# Fitting a helical minibinder to an iclR-type domain

A tryptophan, with a tyrosine one helical turn away, was the landmark of the site on this target, an HTH iclR-type domain-containing protein from Betaproteobacteria. Beside the two rings lay a leucine-rich surface bordered by acidic residues.

The target sequence: MDEPNDQVLLAVLAQLWQAALKDRERPWSLTRLSKQSGVPMSSLRRWLSYLRASALVEVAMREDGCVGTAWLTEEGLCACGELFAA

The starting minibinder, 70 residues long: SLEEIIDMLGDLISAFKIKVKKLENELAAETSSKNKAKLKLRIKRIKGFIEKFKADRQEVIKEYERELKQ

Co-folded model of the target and the binder:
Amino acid sequence: MDEPNDQVLLAVLAQLWQAALKDRERPWSLTRLSKQSGVPMSSLRRWLSYLRASALVEVAMREDGCVGTAWLTEEGLCACGELFAA
Amino acid sequence: SLEEIIDMLGDLISAFKIKVKKLENELAAETSSKNKAKLKLRIKRIKGFIEKFKADRQEVIKEYERELKQ
Repeated sequence: MDEPNDQVLLAVLAQLWQAALKDRERPWSLTRLSKQSGVPMSSLRRWLSYLRASALVEVAMREDGCVGTAWLTEEGLCACGELFAA
Repeated sequence: SLEEIIDMLGDLISAFKIKVKKLENELAAETSSKNKAKLKLRIKRIKGFIEKFKADRQEVIKEYERELKQ
């Protein structure tokens, strides 16, 4: 079943936003982001790559390339703040 | 792929445009000058993000078109 791309994208952004609200200095792992967003890891990595290209997200990968963390940039925080604020 | 990035940026632009429209409707109904000023600033900031995403998307489209010519 294909989910609409905007629903997946918004789910990923929402969880990055929740991580920032909780503790901006402790980014979530890709595993935690996948679990919390409900987005499979392969899709999550693809979306994070696109968001990184747009300068909204940073990704730090471990040496094995399979484990990492991701967080919103300052621009990403501003964008998500406006997107998700009431 | 470059097509997926183009589609992602389109989705982002659409999401922010929906937010702008919602805020513009709220601005039209707002009577407090303080609240109007806050809404105007939010709208201006969101429009800035829309312009950024449009510019990014156009650059990716140019790159995609170059690949098709090969």

The binder met this surface with two helices. Each design below was made from the parent sequence, meaning the best so far, and compared with it. All structures and binding outcomes were predicted by computation, and none was measured.

## 1. L12F

With L12F, the design ranked below the parent sequence in predicted binding. Leu12, on the binder's first helix, had rested against the target's Leu9, and phenylalanine reached target Leu10 and Leu13 as well. However, binder Met8 lost target Leu9, and binder Lys52 lost target Glu75. The ring may have been too bulky to fit without unsettling other contacts, and leucine stayed.

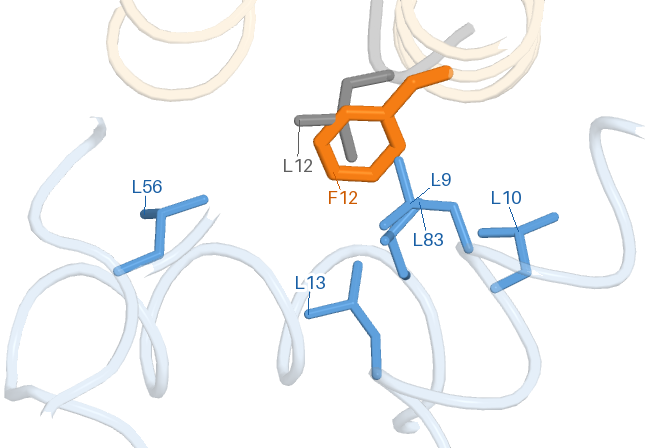
L12F beside target Leu9, Leu10, Leu13, Leu56 and Leu83, with the old side chain gray, the new one orange and the target's residues blue. The close-ups each come from a single predicted structure, whose polar contacts are dashed; the text goes by what most predictions agree on, which may be fewer bonds.

## 2. K19Y

When introduced into this binder, K19Y improved predicted binding. Lys19, on the first helix, had hydrogen-bonded to the backbone of the target's Ala85. Tyrosine instead settled against target Leu10, Leu83 and Phe84, a nonpolar cluster that probably suited an aromatic ring better than a charged chain.

The binder also shifted on the target. Its Asp11 moved from target Asp6 to a hydrogen bond with Asn5, and its Ser14 met Asp6, while its Ile5 and Met8 left target Tyr50 and Leu9, respectively. This design became the parent sequence.

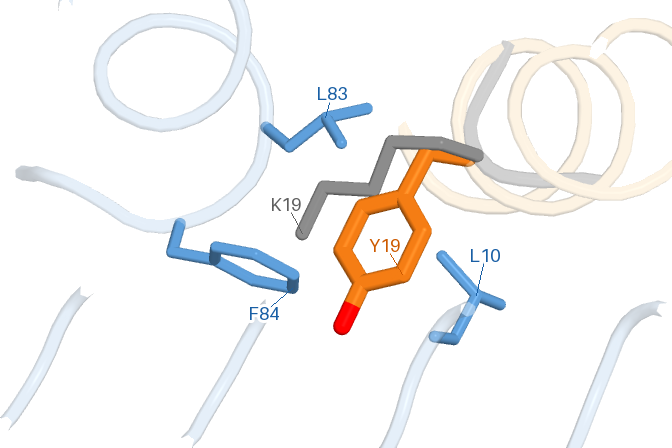
K19Y near target Leu10, Leu83 and Phe84, with the old binder laid onto the new pose.

## 3. R45H

For R45H, the prediction was that binding held. Arg45, on the binder's second helix, had formed a salt bridge with the target's Glu82. Histidine stayed against that glutamate and hydrogen-bonded to it, so one polar interaction apparently stood in for another. The parent sequence kept arginine.

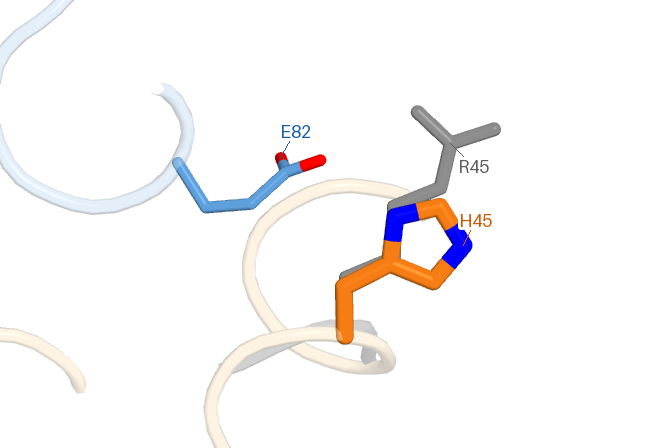
R45H next to the target's Glu82.

## 4. M8R and F16H

With M8R and F16H, the design fell far below the parent sequence in predicted binding. On the first helix, Met8 had lain against the target's Trp47 and Tyr50, and Phe16 against its Ala79 and Leu83. The mutant could not be placed reliably on the target, leaving no new contacts to interpret. Putting polar groups into two hydrophobic contacts was plausibly costly, though neither mutation could be blamed alone. Both were dropped.

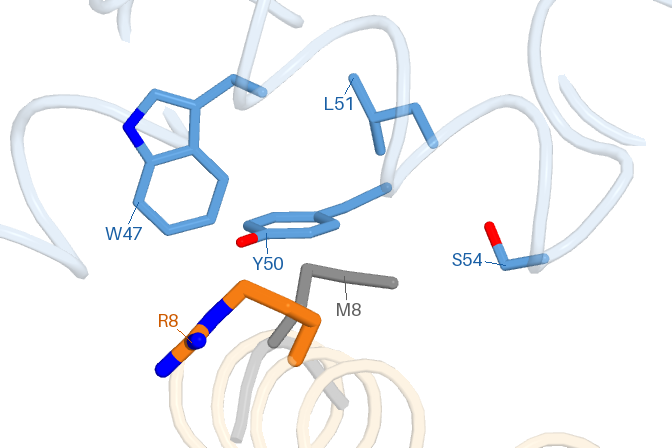
M8R with target Trp47, Tyr50, Leu51 and Ser54.

## 5. D11L

Introducing D11L severely impaired modelled binding. Asp11, on the first helix, had hydrogen-bonded to the target's Asn5. Leucine still touched Asn5 and also reached target Trp47, but its side chain could form no hydrogen bond, and binder Ser14 slipped away from target Asp6. The added nonpolar contact seemed a poor trade for a polar partner to the asparagine. Aspartate remained.

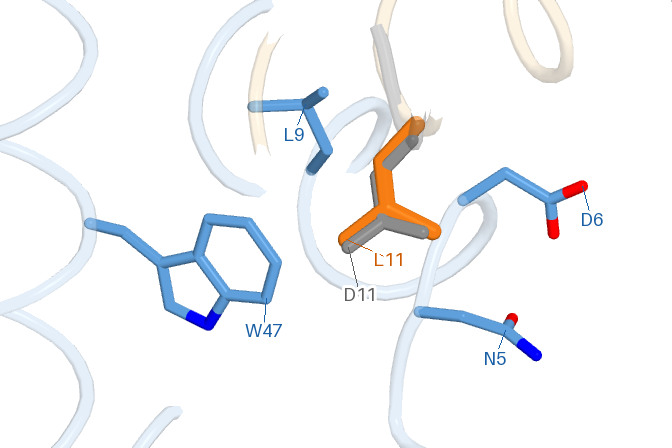
D11L among target Asn5, Asp6, Leu9 and Trp47.

## 6. I18R

The computed consequence of I18R was much weaker binding. Ile18, on the first helix, had leaned on the target's Asp6 and Leu10. Arginine left Leu10, formed a salt bridge with Asp6 and touched target Gln7. A long, charged side chain may have been awkward at the edge of the leucine patch, though the contacts did not fully explain so large a drop. The mutation was discarded.

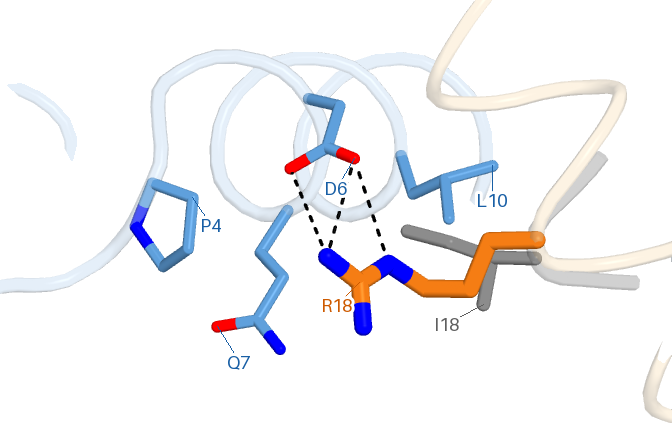
I18R alongside target Pro4, Asp6, Gln7 and Leu10.

## 7. L12V

With L12V, the binder was predicted to rank far below the parent sequence. Binder Leu12 had spanned the target's Leu9 and Leu56, whereas the valine design yielded no trustworthy bound arrangement. Valine is shorter and branches next to the backbone, which also makes it less comfortable in a helix. Together with L12F, this suggested that the position needed a particular shape as well as hydrophobicity. Leucine was retained.

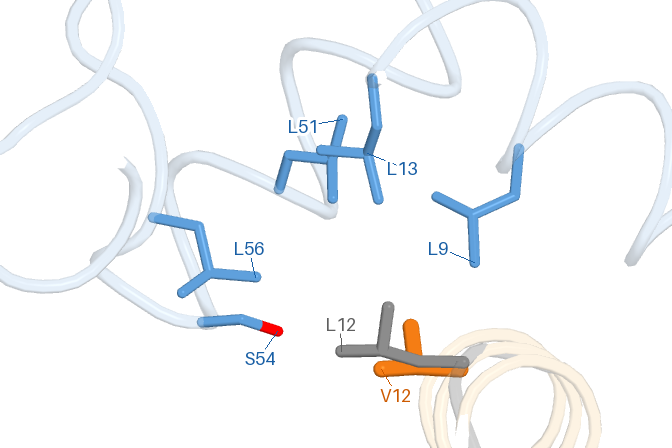
L12V with target Leu9, Leu13, Leu51, Ser54 and Leu56.

## 8. A15T and Y19F

Introduced together, A15T and Y19F greatly weakened predicted binding. Ala15, on the first helix, had sat against the target's Asp6 and Leu10, while threonine touched its Leu9 and Leu10. Binder Phe19 kept target Leu10 and Leu83 but lost Phe84. The binder's Ser14 and Ile18 also parted from target Asp6 and Leu10, respectively. Crowding by threonine, loss of the tyrosine hydroxyl or both could have been responsible. Neither mutation was kept.

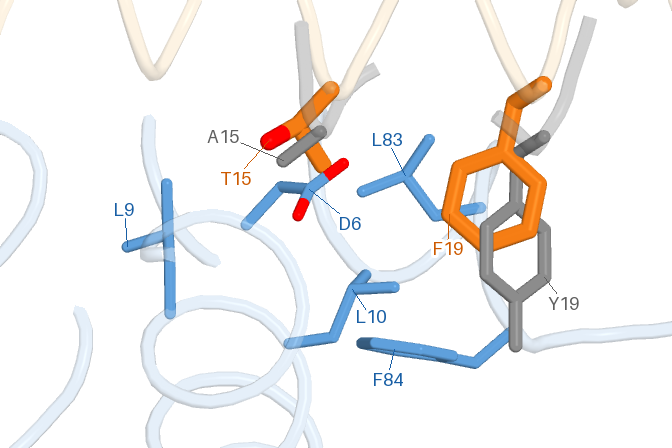
A15T and Y19F near target Asp6, Leu9, Leu10, Leu83 and Phe84.

## 9. D56T

In the case of D56T, computed binding worsened. Neither aspartate nor threonine at this second-helix position made a lasting contact with the target, so the contacts did not explain the result. An effect on the binder's own structure or charge was possible. Aspartate stayed.

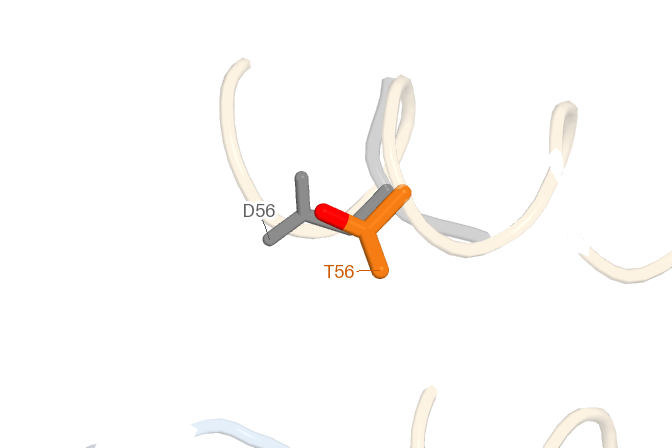
D56T on the binder, with no target residue close enough to be drawn.

## 10. L23Y

With L23Y, the design ranked far above the parent sequence in predicted binding. Leu23, farther along the first helix, had made no consistent contact with the target. Tyrosine hydrogen-bonded to the backbone of the target's Leu83. Its longer reach and hydroxyl tip probably added an anchor at this end of the interface, although binder Ile18 lost touch with target Asp6 and Leu10. L23Y joined K19Y in the parent sequence.

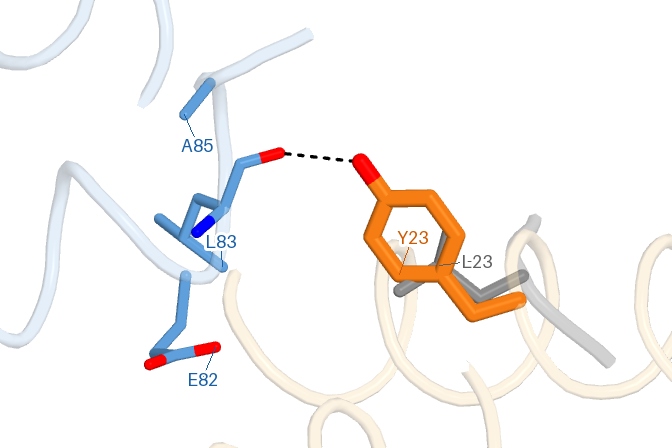
L23Y beside target Glu82, Leu83 and Ala85.

## 11. M8F and L9Y

When added to the first helix, M8F and L9Y improved modelled binding. Binder Met8 had touched the target's Trp47 and Tyr50, and phenylalanine kept both while adding target Leu9, Leu51 and Ser54. The binder's own Leu9 had only grazed that serine, whereas tyrosine rested against it. Elsewhere, binder Asp11 gained target Trp47, binder Ile18 regained target Asp6 and Leu10, and binder Arg42 lay less snugly against target Glu82.

A broad ring at position 8 plausibly filled the aromatic and leucine-lined surface better, but neither mutation was tested alone. Both were carried forward.

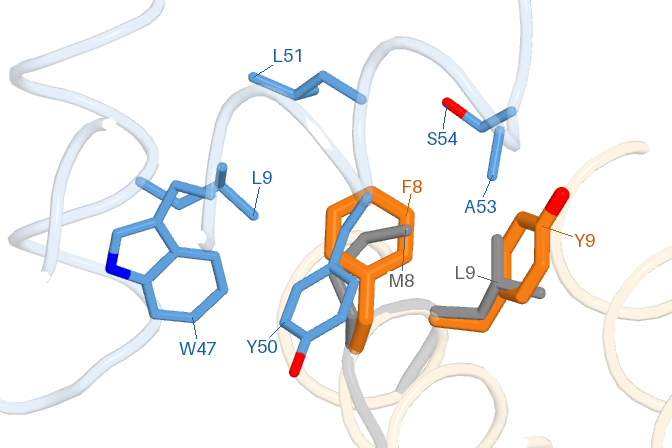
M8F and L9Y with target Leu9, Trp47, Tyr50, Leu51, Ala53 and Ser54.

## 12. S14P

For S14P, predicted binding held steady. Ser14, on the first helix, had hydrogen-bonded to the target's Asp6, which proline merely brushed. Binder Ile18 lost target Asp6 and Leu10, while binder Ile5 met target Ala53 and binder Arg42 settled back against target Glu82. Gains and losses may have cancelled, even though proline usually strains a helix. The parent sequence kept serine.

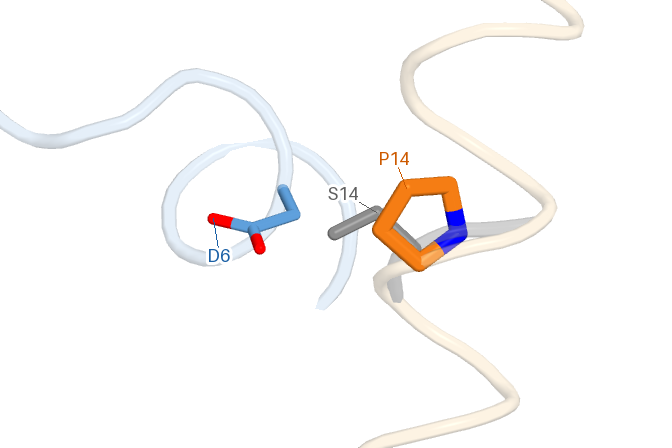
S14P next to the target's Asp6.

## 13. K52N and F53M

With K52N and F53M, the binder was predicted to rank alongside the parent sequence. On the second helix, Lys52 had formed a salt bridge with the target's Glu75, and Phe53 had touched its Leu56. Neither replacement kept a persistent contact. Binder Arg42 drew against target Glu82, and binder Asp11 left target Trp47. The original pair seemed to contribute little on balance, but with no gain, the mutations were not adopted.

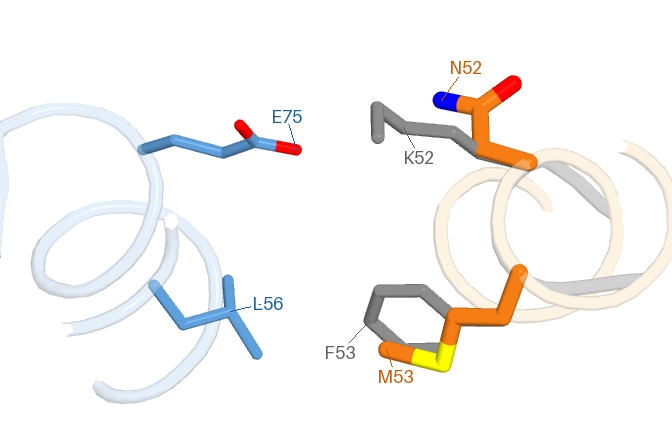
K52N and F53M near target Leu56 and Glu75.

## 14. A15Y and R42M

Introducing A15Y and R42M sharply impaired computed binding. Binder Tyr15 kept alanine's contacts with target Asp6 and Leu10, added target Leu9 and hydrogen-bonded to the target backbone at Asp6 and Gln7. Meanwhile, binder Asp11 lost target Trp47, and binder Ser14 lost target Asp6.

On the second helix, Arg42 had hydrogen-bonded to the target backbone at Gly81, Glu82 and Ala85, whereas methionine simply touched Ala85. Arginine suits the exposed carbonyls at the end of a helix, so its loss may have mattered, as may the bulk at position 15. Both mutations were dropped.

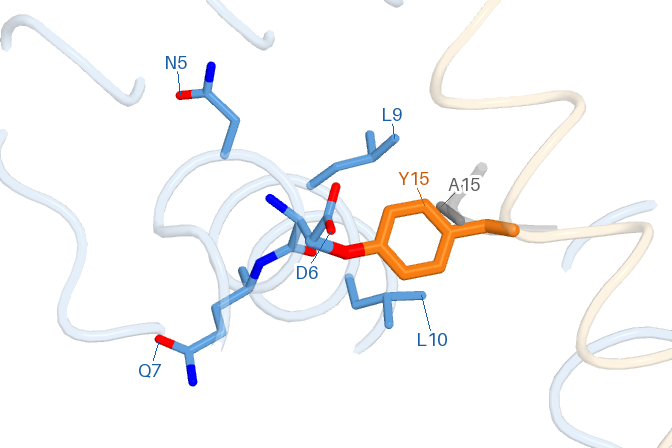
A15Y among target Asn5, Asp6, Gln7, Leu9 and Leu10.

## 15. L12E

The predicted consequence of L12E was far poorer binding. Binder Leu12 had nestled against the target's Leu9 and Leu56, and with glutamate no dependable complex emerged. Burying a carboxylate among leucines would strip away its water without supplying a partner. Leucine stayed, having outranked larger, smaller and charged alternatives.

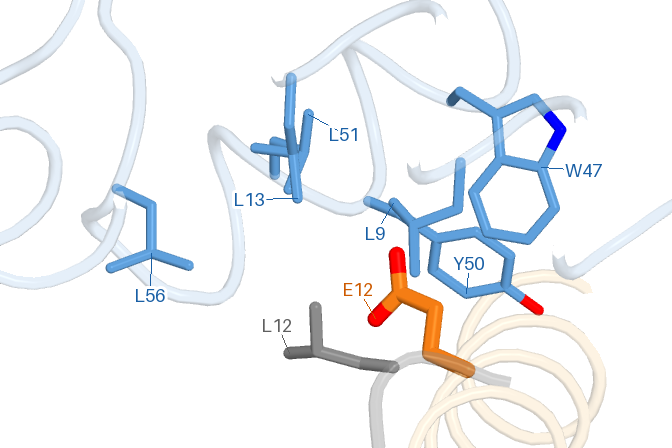
L12E with target Leu9, Leu13, Trp47, Tyr50, Leu51 and Leu56.

## 16. A15S

With A15S, the design ranked about level with the parent sequence in modelled binding. Binder Ala15 had touched the target's Asp6 and Leu10. Serine kept the Leu10 contact and hydrogen-bonded to the Asp6 backbone. This fitted a preference for small residues here, although threonine and tyrosine had been tried only alongside other mutations. Alanine remained.

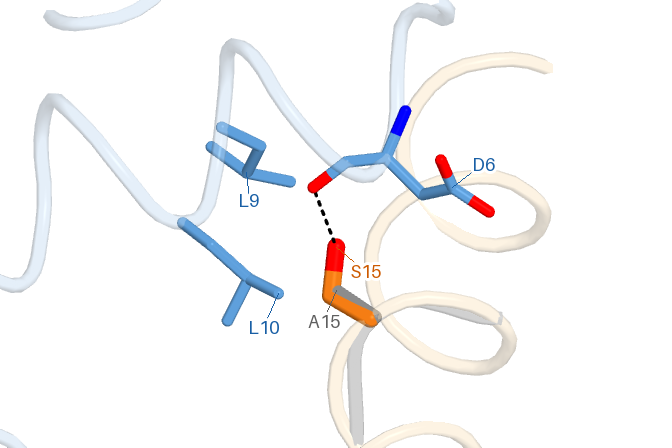
A15S beside target Asp6, Leu9 and Leu10.

## What this target wants from a binder

The best design was number 11, carrying M8F, L9Y, K19Y and L23Y, and its predicted binding was far better than that of the start.

Its sequence: SLEEIIDFYGDLISAFKIYVKKYENELAAETSSKNKAKLKLRIKRIKGFIEKFKADRQEVIKEYERELKQ

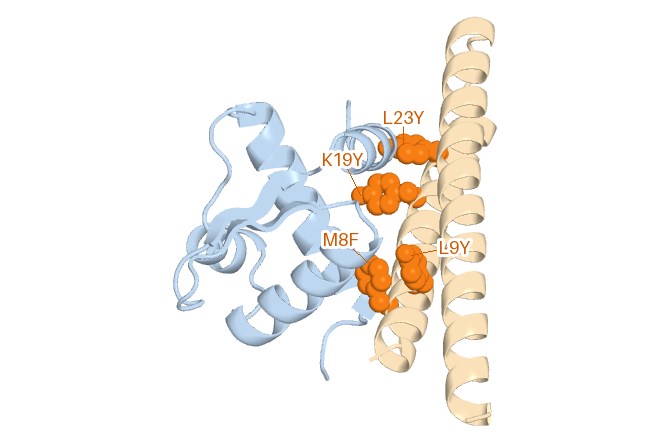
The whole final complex, with the target pale blue, the binder pale orange and the side chains that differ from the start as orange spheres.

The predictions favored a first helix with an aromatic and nonpolar face. Binder Phe8 lay against the target's Trp47 and Tyr50, accompanied by binder Tyr9 on target Ser54. The binder's Leu12, Phe16 and Tyr19 covered the leucine-rich surface, and its Tyr23 reached the target backbone at Leu83. Along the edge, the models favored aspartate at binder position 11 to pair with target Asn5, isoleucine over arginine at 18, and probably a small residue at 15.

On the second helix, Ile46 and Phe49 covered the target's last helix, while Arg42 bonded to the backbone at its end, a role never tested alone. The predictions tolerated histidine at binder position 45 and the paired changes at 52 and 53, but preferred aspartate to threonine at 56.

Above all, the predictions argued against resizing or charging binder Leu12, placing leucine at 11 or arginine at 18, and making positions 8 and 16 polar together.